# Side-chain replacements in an antibody Fv against a glyoxalase

An aspartate on a helix of the target, a glyoxalase from Actinomycetes, faced the heavy chain of the starting antibody, while a second helix faced the light chain. All structures and outcomes described here were computed rather than measured.

Target sequence: MGLKLTEVCIDAADIHALASWWSTVLGWPAEDTEDGDVLLRTPEGQGPNWLFLAVPEGKAVKNRIHFDFTPDDQQAEVDRMLGLGARRVDVGQTEQDSWVVLADPEGNEFCILAAQG

Starting antibody: VH: DVQLQESGPSLVKPSQTLSLTCSVTGDSKKVELVSWIRKFPGNRLEYMGYVGYGGFTRYNPSLKSRISITRDTSKNQYYLDLNSVTTEDTATYYCANQQYDYWGQGTLVTVSA VL: DIVLTQSPATLSVTPGNSVSLSCRASQSVGSILHWYQQKSHESPRLLIKYASTLESGIPSRFRGRGRGTRFRLSINSVETEDFGMYFCQQSDGYNPTFGGGTKLEIK

In silico complex, binder last:
Amino acid sequence: MGLKLTEVCIDAADIHALASWWSTVLGWPAEDTEDGDVLLRTPEGQGPNWLFLAVPEGKAVKNRIHFDFTPDDQQAEVDRMLGLGARRVDVGQTEQDSWVVLADPEGNEFCILAAQG
Amino acid sequence: DVQLQESGPSLVKPSQTLSLTCSVTGDSKKVELVSWIRKFPGNRLEYMGYVGYGGFTRYNPSLKSRISITRDTSKNQYYLDLNSVTTEDTATYYCANQQYDYWGQGTLVTVSA
Amino acid sequence: DIVLTQSPATLSVTPGNSVSLSCRASQSVGSILHWYQQKSHESPRLLIKYASTLESGIPSRFRGRGRGTRFRLSINSVETEDFGMYFCQQSDGYNPTFGGGTKLEIK
């Protein structure tokens, strides 16, 4: 009885490029599925796998669901992601907020929180 | 629009420190992280390191003992120091933004006696 | 470090013909592979990002493909302005590396 969160599904225009990007950021291996999707395998105990699904349309508006990540070193991880092609974006946060909002190569917003609370 | 430009000496003697400046003008918001890259005679490119938004640095391990990258945010300038140079450090030196879509024009530095 | 091997080292072509350049990675880089053009006395110019995405302002005769360890850059109907060096680059977020380059020259 009940529900388990089995997968996080991410629609993408270029599933191989986007899945590779997140695989590099997170260190999680990516693999093709028989259905032509790309699966990003989460390490055991780290939550559900991510499944990348091809769609023809791009992102038009700000996402209403996003990921928050706790980094070992916020500054280093933000710099690394900028070098990989993330962009810093403004979705209403201020300079006083402790988290950093980035967008992936397809414009999906996510947050890098302050390191270890 | 943003522009990056390298400046510094074109000739440095062996064992000295090579010091270069990357000046950023125009839309400096497009430059949050500056990387230094060099091109050797023979066209081989080598990533040297970067300085990021909070002053954090990361260096190519092959250069880690000799390299220092710093910044002055009030001047929008980024600095490369490479210590103890040899003739093998002769190269054209470039600075670039975080996504490598904006590069400086490059400055040739020759290391010779 | 991930080694990128580009071949051929030099490619001679008559303008109007099409060419394909190869880049091979020593281990999988997924799709995180970028292509640059560098003409004489100029800085590198980004052409293709993430293996296949054309950078804004780059002519559509350029096309990238590949993933994993094998990548190609194609130039359909080479123009005289296309002669120069071509480099591939990977980034693992820590220590980016470049290929040795392919020189595209007039036949």

Residues were numbered sequentially along each chain. A script chose the replacements and applied them to the best design so far, termed the parent.

## Design 1

Engineered into the starting antibody, F to T at heavy-chain position 56 and S to H at light-chain position 52 tightened predicted binding. Heavy-chain T56, in CDR-H2, kept phenylalanine's contacts with target Q75 and A76 and added hydrogen bonds to D79, whose carboxylate suits a hydroxyl donor. Light-chain H52 hydrogen-bonded to target D14, which serine had only grazed. Either could have contributed, and both were carried forward.

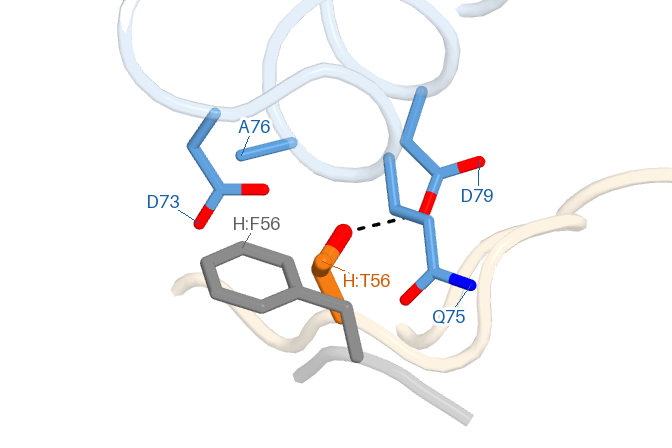
Heavy-chain F to T at position 56 (old side chain gray, new orange), with target D73, Q75, A76 and D79 (blue). Only one of the repeated predictions is pictured each time, with dashes for its possible hydrogen bonds; the text goes by what most predictions agree on, which may be fewer bonds.

## Design 2

The light-chain replacements S to F at position 91 and D to F at position 92 severely compromised predicted affinity. These CDR-L3 positions had scarcely reached the target. F91 now lay against target G83 and L84, and F92 against T24, but CDR-L1 lost contacts with target A17 and S20, suggesting that the rings disturbed the neighbouring loop.

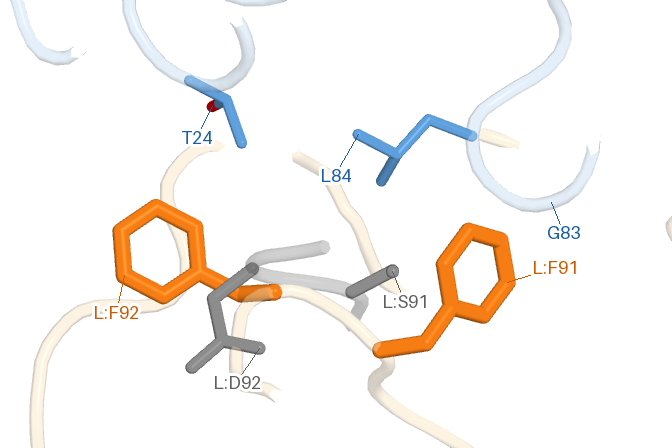
Light-chain S to F at position 91 and D to F at position 92, with target T24, G83 and L84.

## Design 3

For heavy-chain G to T at position 52 and G to S at position 54, with light-chain S to F at position 91, the prediction was much weaker binding. In the parent, heavy-chain G52 had skimmed target D79, and the G54 backbone had hydrogen-bonded to it. No reliable pose emerged, so contacts could not explain the loss.

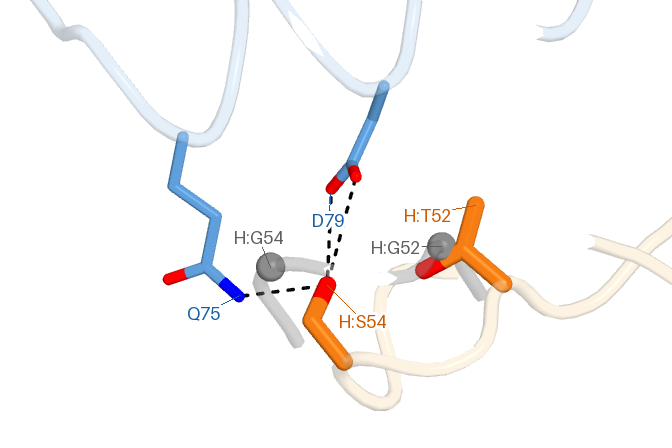
Heavy-chain G to T at position 52 and G to S at position 54, with target Q75 and D79.

## Design 4

With T to D at heavy-chain position 56 and G to T at light-chain position 30, the antibody's modelled hold was far weaker. The pose was uncertain, but aspartate plausibly put a repelling charge where threonine had bonded to target D79. Light-chain G30 had lain at the edge of target S20.

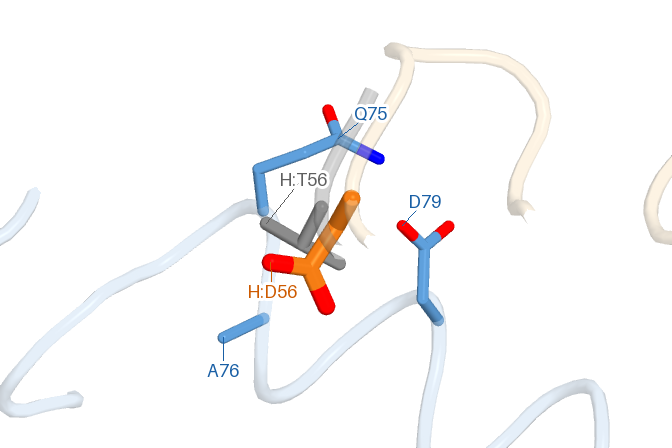
Heavy-chain T to D at position 56, with target Q75, A76 and D79.

## Design 5

Judged against the parent, heavy-chain E to D at position 32, G to T at position 52 and G to S at position 54 improved predicted binding. Both new hydroxyl residues hydrogen-bonded to target D79. The shorter heavy-chain D32 kept the salt bridge to target R88, bonded to its backbone and contacted target L82 and R87. All three were carried forward. The same CDR-H2 pair had appeared in design 3, so the accompanying replacements evidently mattered.

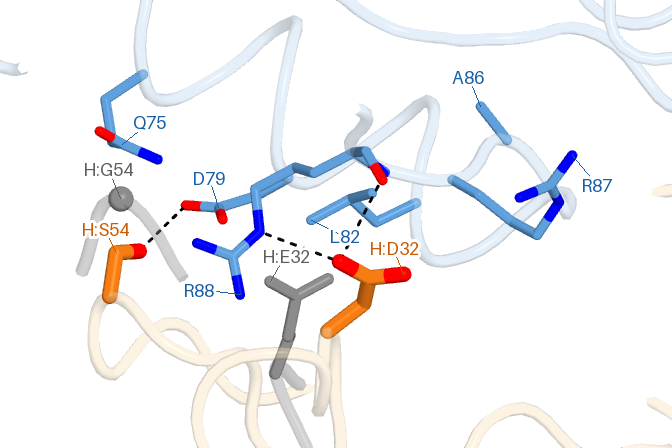
Heavy-chain E to D at position 32 and G to S at position 54, with target Q75, D79, L82 and R88.

## Design 6

Introduced together, heavy-chain T to G at position 52 and light-chain H to S at position 52 and D to E at position 92 loosened predicted binding. Glycine gave up threonine's hydrogen bond to target D79, and two bonds to target R88 also disappeared. Serine still bonded to target D14 but lacked histidine's packing, while glutamate kept the bond to target T24. The two reversions seemed the likelier causes.

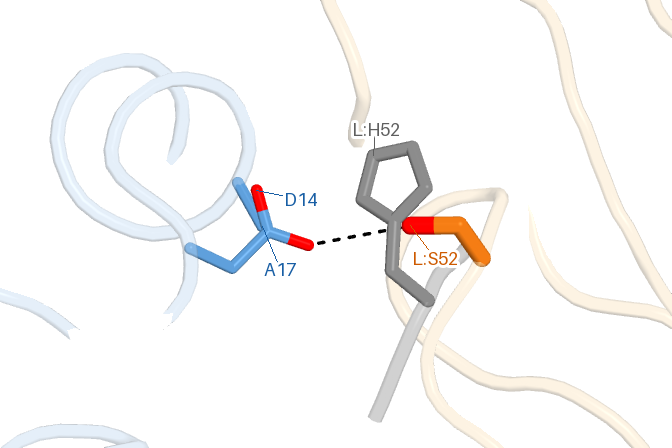
Light-chain H to S at position 52, with target D14 and A17.

## Design 7

The replacements S to R at heavy-chain position 54 and Y to D at light-chain position 50 sharply reduced predicted affinity. No dependable pose was found. Arginine may have been too large for serine's place beside target Q75 and D79, despite its complementary charge. Aspartate removed a ring that had rested against target W21 and P105.

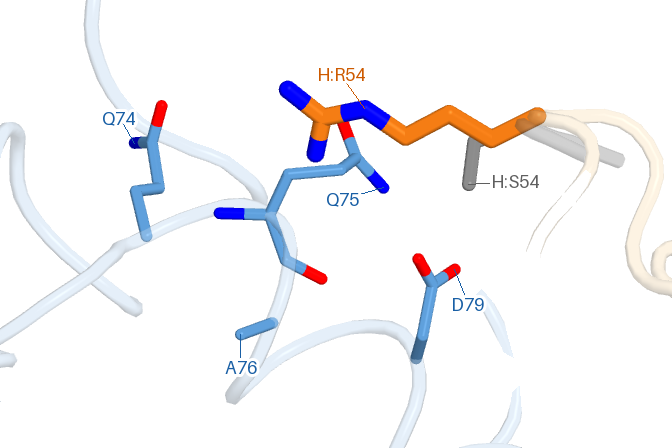
Heavy-chain S to R at position 54, overlaid on the parent's pose, with target Q74, Q75, A76 and D79.

## Design 8

For light-chain G to A at position 30 and S to F at position 91, predicted binding was essentially unchanged. Alanine, like glycine, only brushed target S20, and phenylalanine just reached target G83, whereas serine had made no steady contact. Hydrogen bonds to target S20 and T24 were lost without evident cost. The parent was retained.

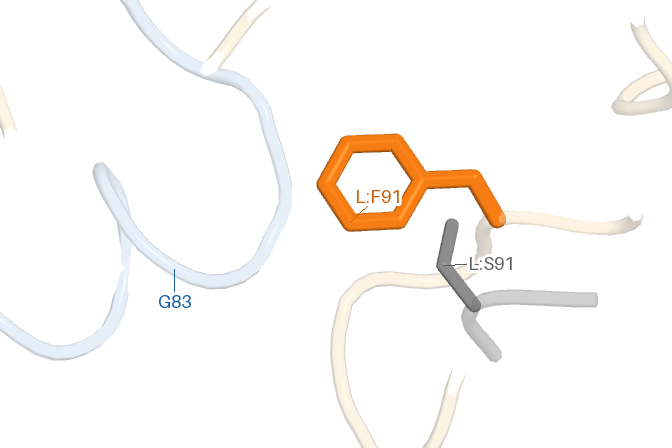
Light-chain S to F at position 91, with target G83.

## Design 9

With light-chain S to F at position 91 and Y to S at position 94, the modelled hold was about the same. F91 settled against target L84, while position 94 lost its marginal contact with target R80. F91 thus appeared tolerable in this parent, without clear benefit, and neither replacement was kept.

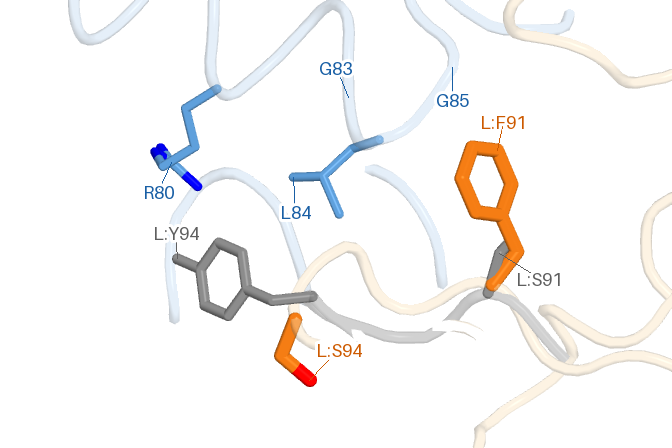
Light-chain S to F at position 91 and Y to S at position 94, with target R80, G83, L84 and G85.

## Design 10

Relative to the parent, heavy-chain Q to V at position 98, with light-chain I to H at position 32 and D to N at position 92, diminished predicted binding. Valine, lacking an amide, lost glutamine's hydrogen bonds to the target backbone at L82 and A86. Asparagine lost aspartate's bond to target T24. Histidine bonded to target S20 and T24, which isoleucine had only grazed, but apparently could not compensate.

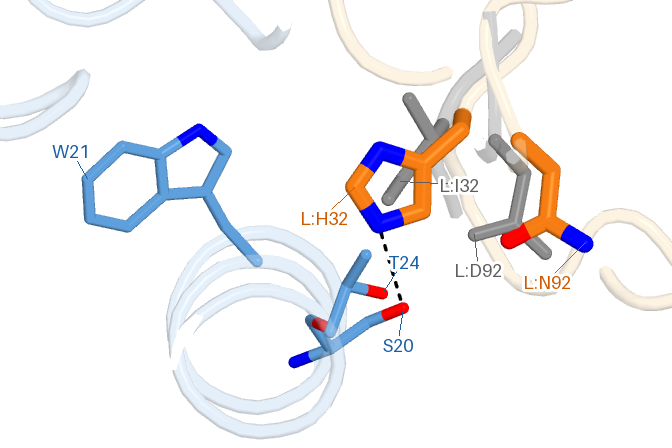
Light-chain I to H at position 32 and D to N at position 92, with target S20, W21 and T24.

## Design 11

Built into the parent, S to I at heavy-chain position 54 and H to G at light-chain position 52 greatly loosened predicted binding. Isoleucine still touched target Q75 but had no hydroxyl for D79, and glycine lost contact with target D14. Removing bonds to both carboxylates probably accounted for the decline.

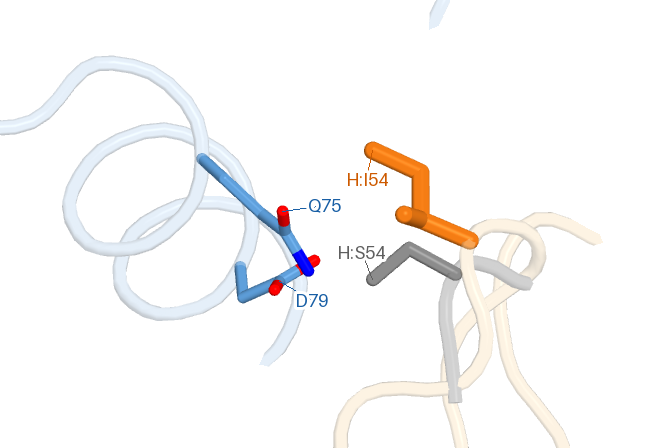
Heavy-chain S to I at position 54, with target Q75 and D79.

## Design 12

The heavy-chain replacements S to Y at position 54 and Y to K at position 100 severely compromised computed affinity. The complex could not be modelled confidently. Tyrosine may have been too bulky to reproduce serine's bond to target D79. Heavy-chain Y100 had made no steady target contact, but might have supported CDR-H3.

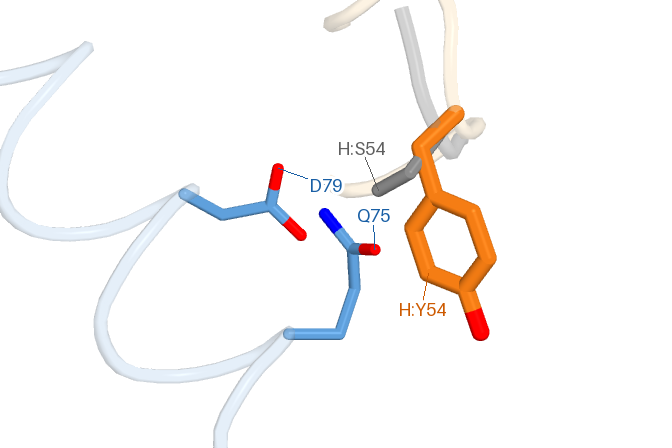
Heavy-chain S to Y at position 54, overlaid on the parent's pose, with target Q75 and D79.

## Design 13

For heavy-chain T to A at position 52 and T to Y at position 56, with light-chain D to S at position 92, the prediction was far weaker binding. Both threonines had bonded to target D79, and the aspartate to target T24. Losing two small donors was a plausible cause, although no reliable pose supported it.

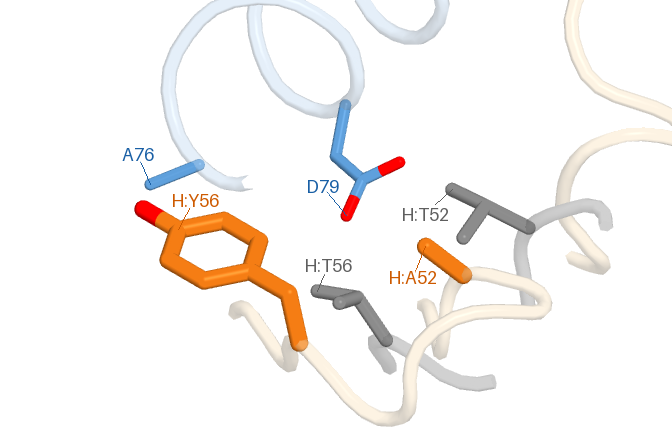
Heavy-chain T to A at position 52 and T to Y at position 56, with target A76 and D79.

## Design 14

With light-chain V to A at position 29 and Y to E at position 50, the expected hold was much weaker. The pose was unresolved. As in design 7, an acid replaced the ring facing target W21 and P105, probably a poor match for that nonpolar surface. The valine had made only glancing contact with target S20.

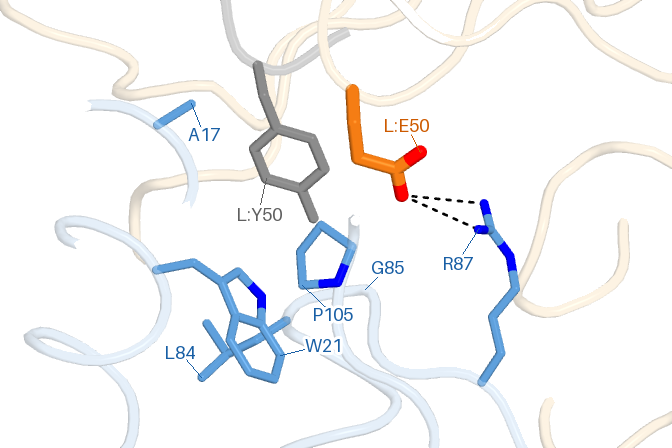
Light-chain Y to E at position 50, with target W21, L84, G85 and P105.

## Design 15

Judged against the parent, L to F at heavy-chain position 33 and S to N at light-chain position 31 greatly diminished predicted binding. Leucine had rested against target L82, and serine against target A17, with a backbone bond to S20. Either larger residue might have crowded its helix, but the pose was too uncertain to tell.

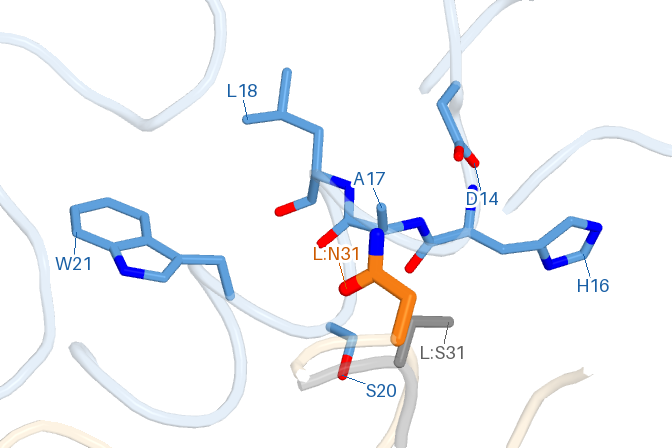
Light-chain S to N at position 31, overlaid on the parent's pose, with target H16, A17, S20 and W21.

## Design 16

Engineered into the parent, Q to I at heavy-chain position 99 and L to F at light-chain position 33 tightened predicted binding. Neither original residue had steadily contacted the target, nor did phenylalanine, and isoleucine only brushed target G85 and R87. The benefit was probably indirect: target R87 gained a hydrogen bond with heavy-chain Q98 and a salt bridge with heavy-chain D101, while light-chain S31 bonded to the target A17 backbone. Both replacements were carried forward.

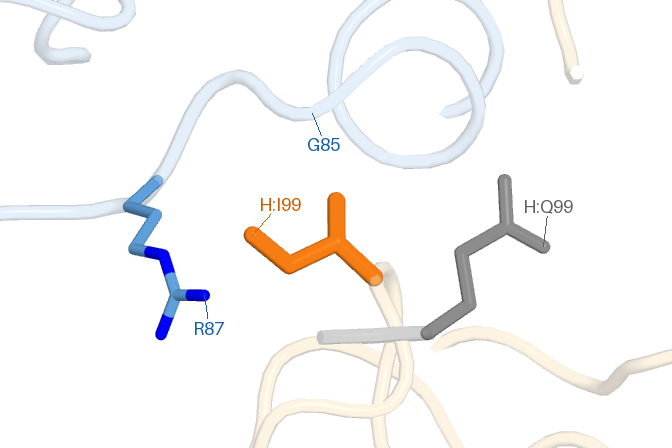
Heavy-chain Q to I at position 99, with target G85 and R87.

## Design 17

The heavy-chain replacements S to T at position 54 and I to Y at position 99 compromised predicted affinity. Threonine preserved serine's bonds to target Q75 and D79, and tyrosine engaged target G85 and R87 more closely than isoleucine had. However, heavy-chain Q98 lost contacts with target L82 and G85, and heavy-chain Y53 its bond to target Q75, perhaps outweighing the gains.

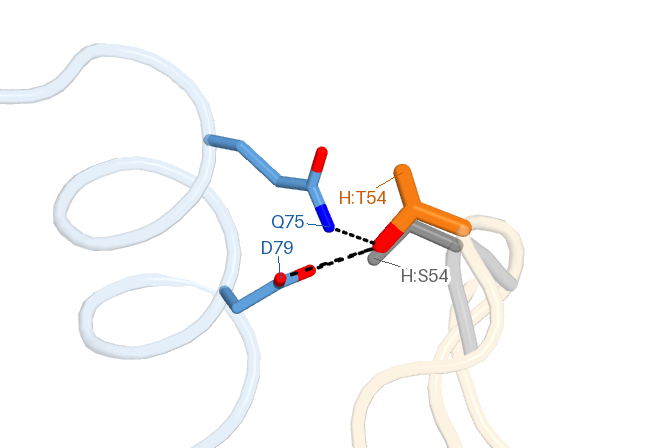
Heavy-chain S to T at position 54, with target Q75 and D79.

## What the predictions favored

Design 16 was the best overall, with predicted binding far stronger than that of the starting antibody.

Final antibody: VH: DVQLQESGPSLVKPSQTLSLTCSVTGDSKKVDLVSWIRKFPGNRLEYMGYVTYSGTTRYNPSLKSRISITRDTSKNQYYLDLNSVTTEDTATYYCANQIYDYWGQGTLVTVSA VL: DIVLTQSPATLSVTPGNSVSLSCRASQSVGSIFHWYQQKSHESPRLLIKYAHTLESGIPSRFRGRGRGTRFRLSINSVETEDFGMYFCQQSDGYNPTFGGGTKLEIK

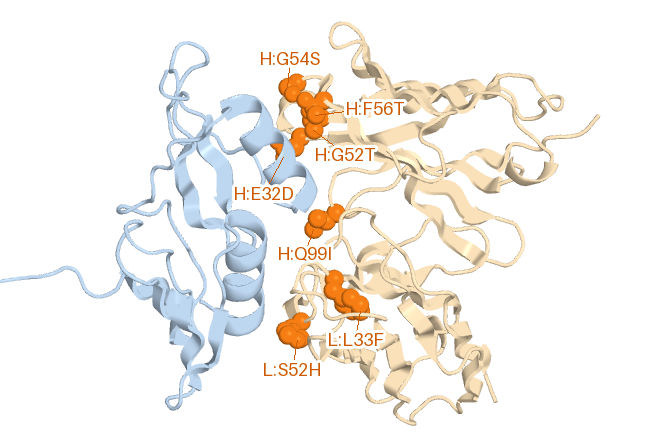
The final complex, with the target pale blue, the antibody pale orange and side chains differing from the start as orange spheres.

The predictions favored small hydroxyl residues at heavy-chain positions 52, 54 and 56, around target D79. They also favored heavy-chain aspartates at positions 32 and 101 opposite target R88 and R87, and a glutamine at 98 to bond with the target backbone. On the light chain, the preferred residues were an aromatic at position 50 against target W21 and P105, and a histidine at 52 beside target D14.

Designs fared worse with bulky or acidic residues near target D79, acids at light-chain position 50, paired phenylalanines at light-chain 91 and 92, or joint enlargement of heavy-chain 33 and light-chain 31. Because every design combined replacements, these preferences for individual positions remained inferences.